# Side-chain requirements of a minibinder for a GINS subunit domain-containing protein

The target is a GINS subunit domain-containing protein from the TACK group, possibly a single domain of it.

Target sequence: MDKNKSNSEIELLKRLVKFQLVEVVTNVNLDPIKTATFSLDRKIRDSKIKVPLWLAEELLKDGKVRVSESLFSWLNQVLWKEKAKFDKKGASISKQDDKFYPNIFLIEAALKYDKTLGFDENTITNVKNLIRLIINKRVEAIVRMAESGDTRLFDKLTPEEKVLYKNIRNILENWMEFTGVEEL

Starting binder sequence: MTLEEVNKLLDSIEPMPATNEGSLERAQIVLSKIREALFGDDSQEELEELKDDPEFQETMDYFDKEIKS

In silico complex, binder last:
Amino acid sequence: MDKNKSNSEIELLKRLVKFQLVEVVTNVNLDPIKTATFSLDRKIRDSKIKVPLWLAEELLKDGKVRVSESLFSWLNQVLWKEKAKFDKKGASISKQDDKFYPNIFLIEAALKYDKTLGFDENTITNVKNLIRLIINKRVEAIVRMAESGDTRLFDKLTPEEKVLYKNIRNILENWMEFTGVEEL
Amino acid sequence: MTLEEVNKLLDSIEPMPATNEGSLERAQIVLSKIREALFGDDSQEELEELKDDPEFQETMDYFDKEIKS
Repeated sequence: MDKNKSNSEIELLKRLVKFQLVEVVTNVNLDPIKTATFSLDRKIRDSKIKVPLWLAEELLKDGKVRVSESLFSWLNQVLWKEKAKFDKKGASISKQDDKFYPNIFLIEAALKYDKTLGFDENTITNVKNLIRLIINKRVEAIVRMAESGDTRLFDKLTPEEKVLYKNIRNILENWMEFTGVEEL
Repeated sequence: MTLEEVNKLLDSIEPMPATNEGSLERAQIVLSKIREALFGDDSQEELEELKDDPEFQETMDYFDKEIKS
């Protein structure tokens, strides 16, 4: 991705999420890591640590960390929260916390790099499909809110999703201005 | 701040080595303020207002010294 193409709020979101802390477990002893944006003291093998998502991705690639069982337990809880909503017309959604997208991205990195998961290809495909279903249903709700202006579900959106809503709403309002249908 | 200026700031601080105990806390202030502005109702206007936020500007001054740009 072109780092100098920075005028999109969605691209800024992608960068900001990389700084959010996520939980991983060490596979080896880790020497201290110290940067302007993150500091970690020496950690022994099998320690639970919180690191920026960008660092979690690099450590996963190198085999130095794994994701914890709590991450997949969290995903299962998300699925249960959304399950009753999937059957209803009108695209209702559940409130999700601030770690929703960082944790989803960590899961995606783990499916790609975490050799300790032991998932076969069918399991990996199923997890990817469940994530896609959750995100697609939430996007449907966001689009409907942006179309109608109905904000009943707005407080159930994550901060990232509120940015998406705002951008879609602005595009649609500009289009409606173009058409001249301002008084409806 | 424009989105381009925000991204240039992030490019500058992301790789910077920590030089004292305050670097992490100051980085968190910057990131939190940018996130808060981006999540606001009028993100472009709120990002522009960061230049008037004294805590943000104090933190920017800290990083300008560390970057030596």

However plausible they seem, all structures and binding effects described here are computed predictions, not measurements.

## The first two helices and their connecting loop

Round 1 changes the binder's valine 6 to alanine, which is expected to reduce affinity relative to the starting design, the initial reference. Val6, in helix 1, rests against target Leu12, and the variant has no reliable placement. Alanine is probably too short to cover this hydrophobic neighbour, and valine stays.

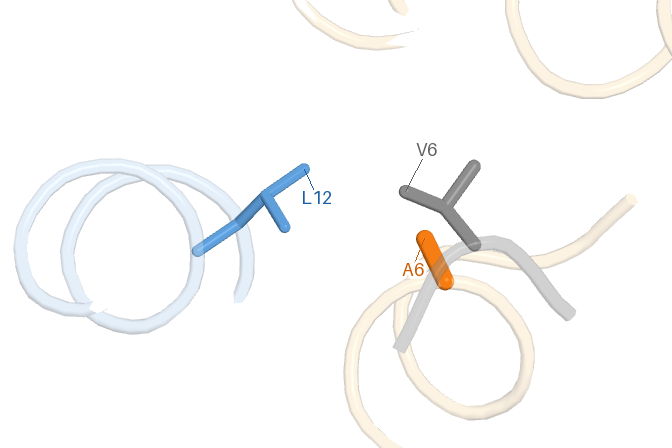
Valine 6 to alanine beside target Leu12, with the old side chain gray, the new one orange and target residues blue. These views use one predicted model apiece and draw its polar contacts as dashes; the text counts only contacts that most of the models share.

Round 2 combines glutamate 4 to threonine, alanine 27 to valine and leucine 38 to methionine. The modelled interface deteriorates sharply, and the set is dropped. Binder Glu4 has no stable contact, but in helix 2 Ala27 meets target Thr37, while Leu38 lies among target Glu9, Leu12, Leu13 and Val163. Either snug site could be disturbed, though no dependable structure shows how.

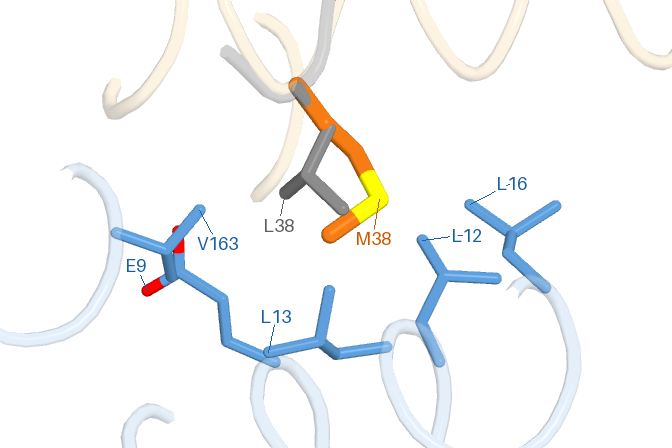
Leucine 38 to methionine among target Glu9, Leu12, Leu13, Leu16 and Val163.

In round 3, glutamate 14 to lysine, methionine 16 to lysine and alanine 18 to phenylalanine are together expected to reduce affinity. In the reference, loop residue Glu14 forms a salt bridge with target Arg15, Met16 pairs its backbone with target Ala36, and Ala18 sits against target Lys34 and Thr35. Added positive charge or bulk may be responsible, but the variant's position is uncertain. The reference stands.

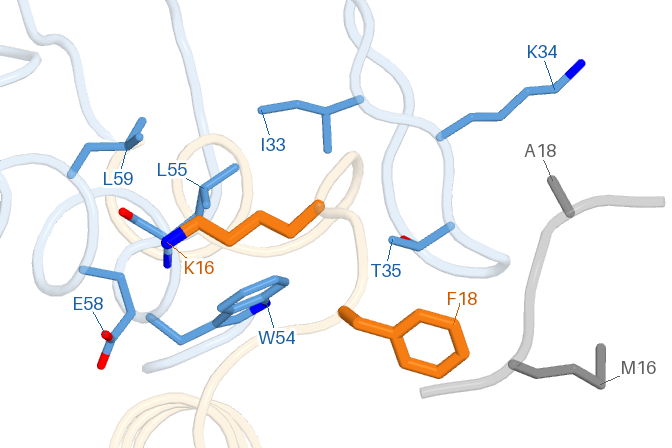
Alanine 18 to phenylalanine and methionine 16 to lysine, overlaid on the earlier pose, near target Lys34, Thr35, Trp54 and Glu58.

## Helix 2 and its target contacts

Round 4 introduces serine 23 to aspartate and alanine 27 to serine. The modelled interface improves greatly, and this variant becomes the reference. Binder Asp23 settles against target Ala36, which serine only grazed. Ser27 keeps the contact with target Thr37 and adds a hydrogen bond to the Ala36 backbone, as suits a small hydroxyl beside an exposed peptide group.

Elsewhere, binder Leu10 gains target Leu16 and Phe19, while the salt bridge from binder Glu14 and the hydrogen bonds from Leu38 and Ser43 to target Lys166 disappear. The benefit may involve this wider adjustment and cannot be assigned to either replacement alone.

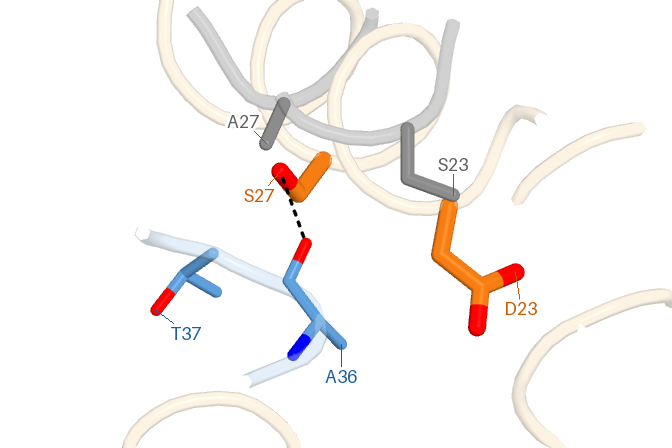
Alanine 27 to serine and serine 23 to aspartate beside target Ala36 and Thr37.

Round 5 tests glutamate 14 to asparagine, leucine 38 to valine and phenylalanine 39 to glutamine, a combination expected to reduce affinity. Binder Asn14 gains a hydrogen bond to target Trp54, but Val38 reaches only target Leu12. Gln39 merely brushes target Pro159 and Lys166, whereas phenylalanine covered Leu13, Pro159 and Val163. Lost hydrophobic coverage plausibly outweighs the new bond, and nothing is retained.

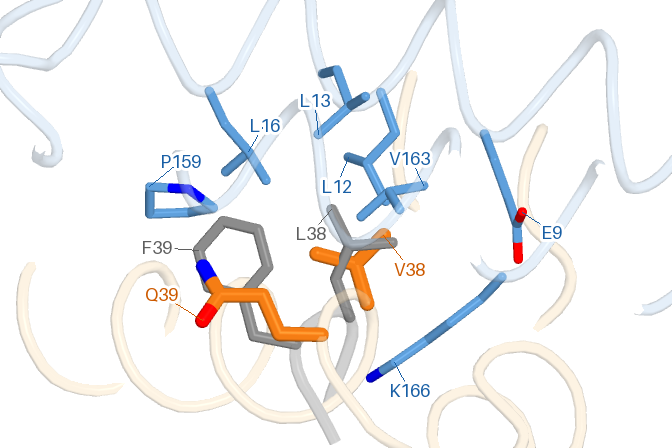
Leucine 38 to valine and phenylalanine 39 to glutamine near target Leu12, Leu13, Pro159, Val163 and Lys166.

With leucine 31 to isoleucine in round 6, the modelled interface deteriorates. The new side chain keeps target Phe19 and adds Thr37. Binder Asn7 and Glu14 regain polar bonds to target Arg15, but Leu10 loses target Leu16 and Phe19. Branching close to the backbone may shift the helices at the expense of hydrophobic packing, so leucine remains.

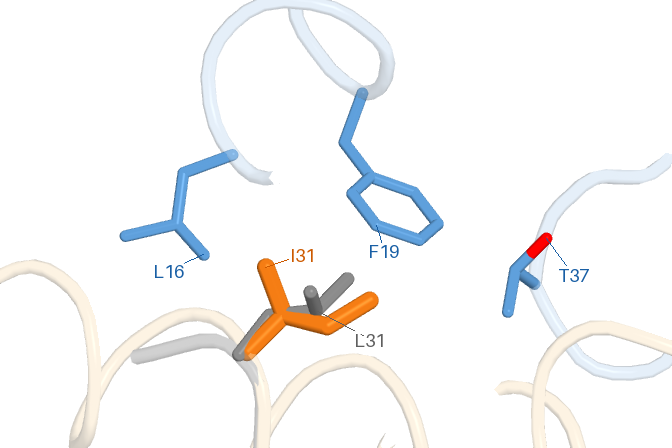
Leucine 31 to isoleucine with target Leu16, Phe19 and Thr37.

Round 7 pairs alanine 18 to glycine with leucine 38 to arginine and is expected to reduce affinity severely. No trustworthy complex emerges. Glycine removes the binder's methyl group next to target Lys34 and Thr35, while arginine brings charge to the patch around target Leu13 and Val163. Both could be costly, and both are discarded.

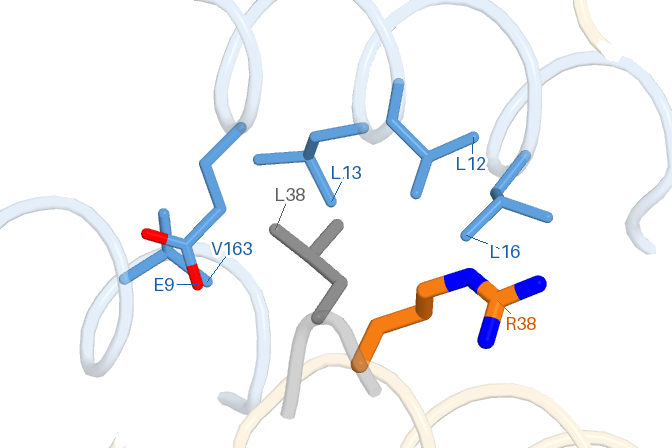
Leucine 38 to arginine among target Glu9, Leu12, Leu13, Leu16 and Val163.

## The ends of the helices

In round 8, the replacements are leucine 3 to phenylalanine, leucine 24 to proline and arginine 35 to glycine. The modelled interface deteriorates badly, leaving the reference unchanged. Binder Leu3 had touched target Ser6, Asn7 and Ser8, Leu24 had lain on target Thr37 and Phe38, and Arg35 had contacted target Leu16 and hydrogen-bonded to Gln20. Proline and glycine may also destabilise helix 2, although the unresolved placement prevents a firm explanation.

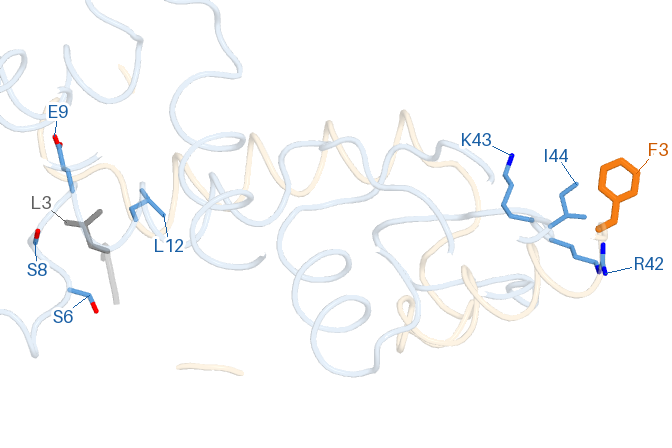
Leucine 3 to phenylalanine, overlaid on the earlier pose, near target Ser6, Ser8, Glu9 and Leu12.

Round 9 brings valine 6 to glutamate, aspartate 23 to tyrosine and phenylalanine 63 to leucine. These are expected to reduce affinity greatly and are not kept. Binder Glu6 would put charge against target Leu12, and Tyr23 might crowd target Ala36, which Phe63 in helix 4 only skims. Without a credible docking arrangement, these remain inferences.

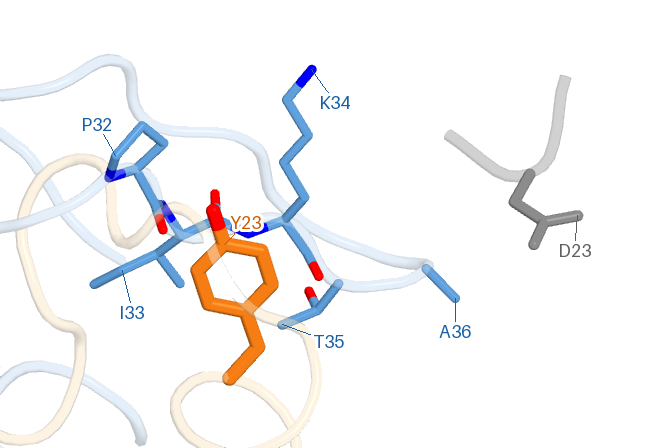
Aspartate 23 to tyrosine, overlaid on the earlier pose, beside target residues Pro32 through Ala36.

After aspartate 23 to lysine and arginine 35 to isoleucine in round 10, the modelled interface deteriorates markedly. The binder's placement becomes uncertain. Lysine, like tyrosine, may be too long beside target Ala36, and isoleucine cannot reproduce arginine's hydrogen bond to target Gln20. The pair is set aside.

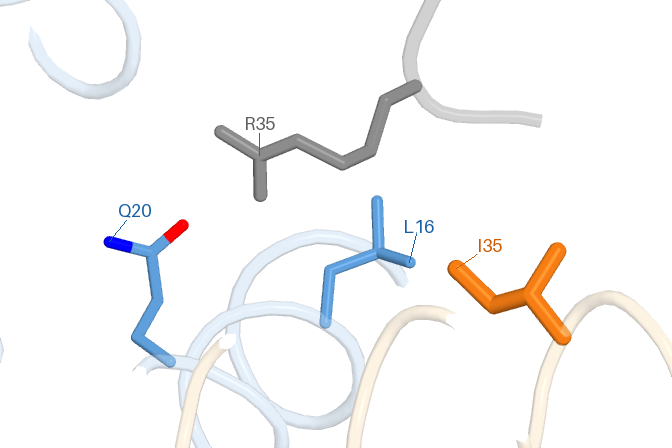
Arginine 35 to isoleucine, overlaid on the earlier pose, with target Leu16 and Gln20.

Round 11 changes leucine 3 to isoleucine, and predicted affinity is essentially unchanged. The side chain trades target Ser6 and Asn7 for Leu12 while keeping Ser8. The tip of helix 1 apparently accepts either aliphatic shape, and the reference keeps leucine.

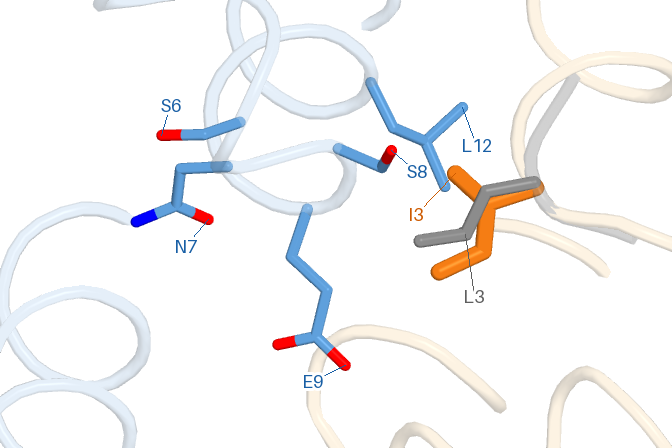
Leucine 3 to isoleucine near target Ser6, Asn7, Ser8, Glu9 and Leu12.

## The loops and adjoining helical turns

Proline 15 to glycine, in round 12, is expected to enhance affinity and gives a new reference. Binder Pro15 scarcely reaches target Trp54, and glycine makes only glancing contact with Thr35, Thr37 and Trp54. These contacts do not explain the gain, though a freer backbone might help the loop settle.

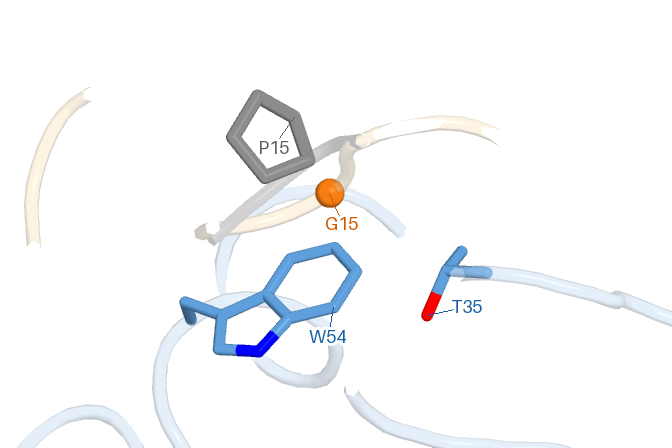
Proline 15 to glycine near target Thr35 and Trp54.

Round 13 combines alanine 18 to valine, phenylalanine 39 to lysine and glycine 40 to asparagine. The modelled interface deteriorates substantially, and none is adopted. Binder Val18 keeps target Lys34 but loses Thr35. Lys39 takes over the backbone hydrogen bond to target Lys166 from position 40, yet gives up phenylalanine's hydrophobic contacts, and binder Leu38 also leaves target Leu13 and Val163. As in round 5, uncovering this patch is a likely cause.

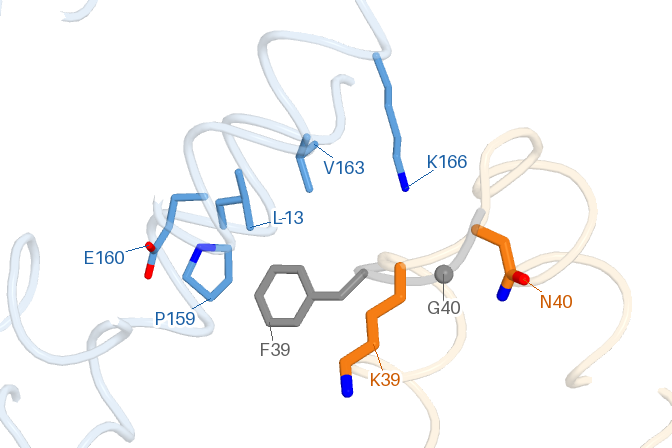
Phenylalanine 39 to lysine and glycine 40 to asparagine near target Leu13, Pro159, Glu160, Val163 and Lys166.

In round 14, leucine 10 to proline is expected to reduce affinity drastically. Binder Leu10 spans target Arg15, Leu16 and Phe19, whereas the variant cannot be positioned reliably. Proline probably both removes this packing and distorts helix 1, so leucine is kept.

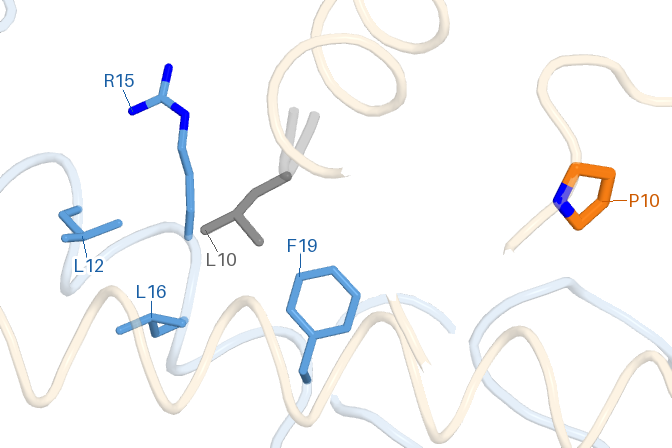
Leucine 10 to proline, overlaid on the earlier pose, with target Leu12, Arg15, Leu16 and Phe19.

Round 15 makes the replacements leucine 10 to alanine and glutamate 14 to tryptophan. The modelled interface deteriorates steeply, and the reference holds. No convincing complex is predicted. Alanine suits a helix, so lost packing at binder position 10 may matter in itself, but tryptophan could equally overcrowd target Phe19 and Trp54.

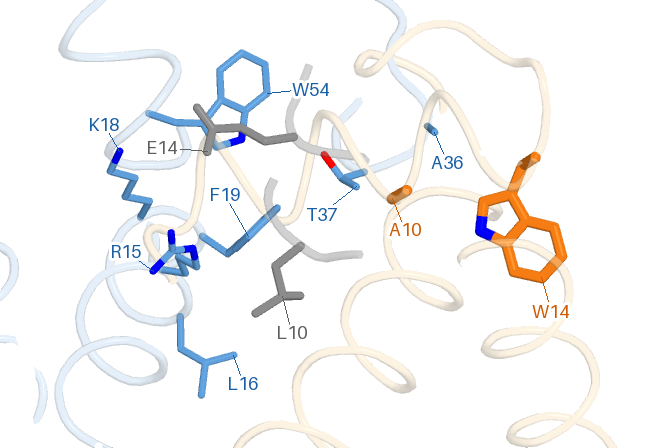
Glutamate 14 to tryptophan and leucine 10 to alanine, overlaid on the earlier pose, near target Arg15, Leu16, Phe19 and Trp54.

Round 16 joins glutamate 14 to glutamine, glycine 40 to serine and glutamate 66 to leucine. The set is expected to enhance affinity and is carried forward. Binder Gln14 stays against target Phe19 and Trp54 without placing a negative charge near target Glu58. Ser40 preserves the backbone hydrogen bond to target Lys166, binder Ser43 regains its own bond to that lysine, and position 66 has no stable contact before or after. Relieved repulsion is plausible but unproven, since neutral Asn14 accompanied a loss in round 5.

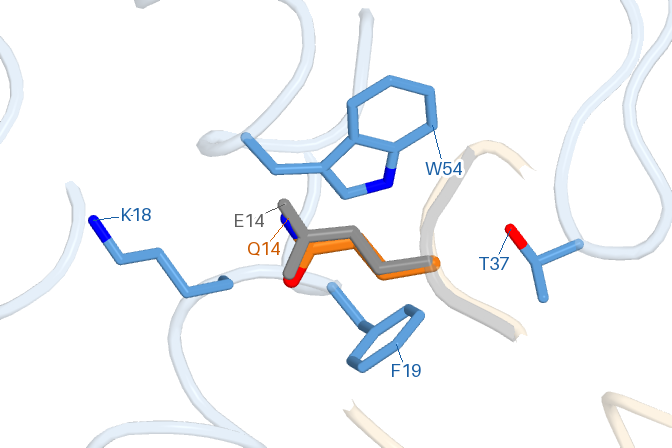
Glutamate 14 to glutamine with target Lys18, Phe19, Thr37 and Trp54.

## The resulting interface

The best design comes from round 16 and carries Gln14, Gly15, Asp23, Ser27, Ser40 and Leu66. Its interface is confidently modelled, and its predicted affinity is far above that of the starting binder.

Final binder sequence: MTLEEVNKLLDSIQGMPATNEGDLERSQIVLSKIREALFSDDSQEELEELKDDPEFQETMDYFDKLIKS

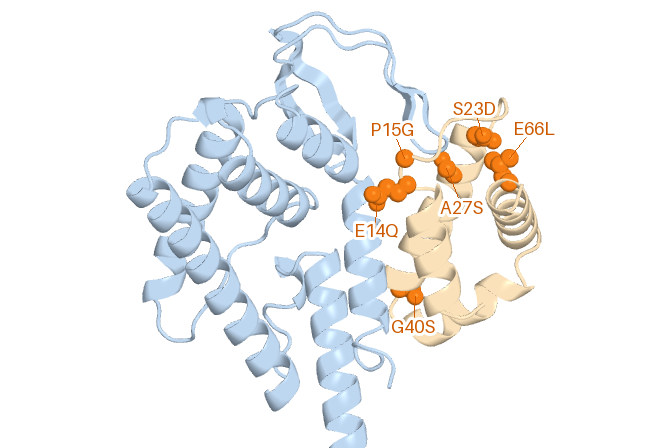
The final complex, with the target pale blue, the binder pale orange and side chains that differ from the start as orange spheres.

The predictions favor hydrophobic coverage of the target's helical face: binder Leu10 and Leu31 at target Phe19, Ile34 and Arg35 at Leu16, and Leu38 and Phe39 over Leu13 and Val163. Valine is preferred to alanine at binder position 6, while position 3 accepts leucine or isoleucine. Polar contacts border this surface, with binder Asn7 and Asp11 engaging target Arg15, and Ser40 and Ser43 engaging Lys166.

Along target Lys34 to Phe38, the models favor backbone pairing through binder Met16 and Ala18, packing by Leu24, and the compact polar pair Asp23 and Ser27. Glycine suits binder position 15, and neutral glutamine appears to suit position 14.

The predictions argue against proline at binder position 10 and isoleucine at 31. Less conclusively, because the replacements came in groups, they discourage shortened or charged side chains at 38 and 39, bulk at 18 and 23, and loss of Arg35.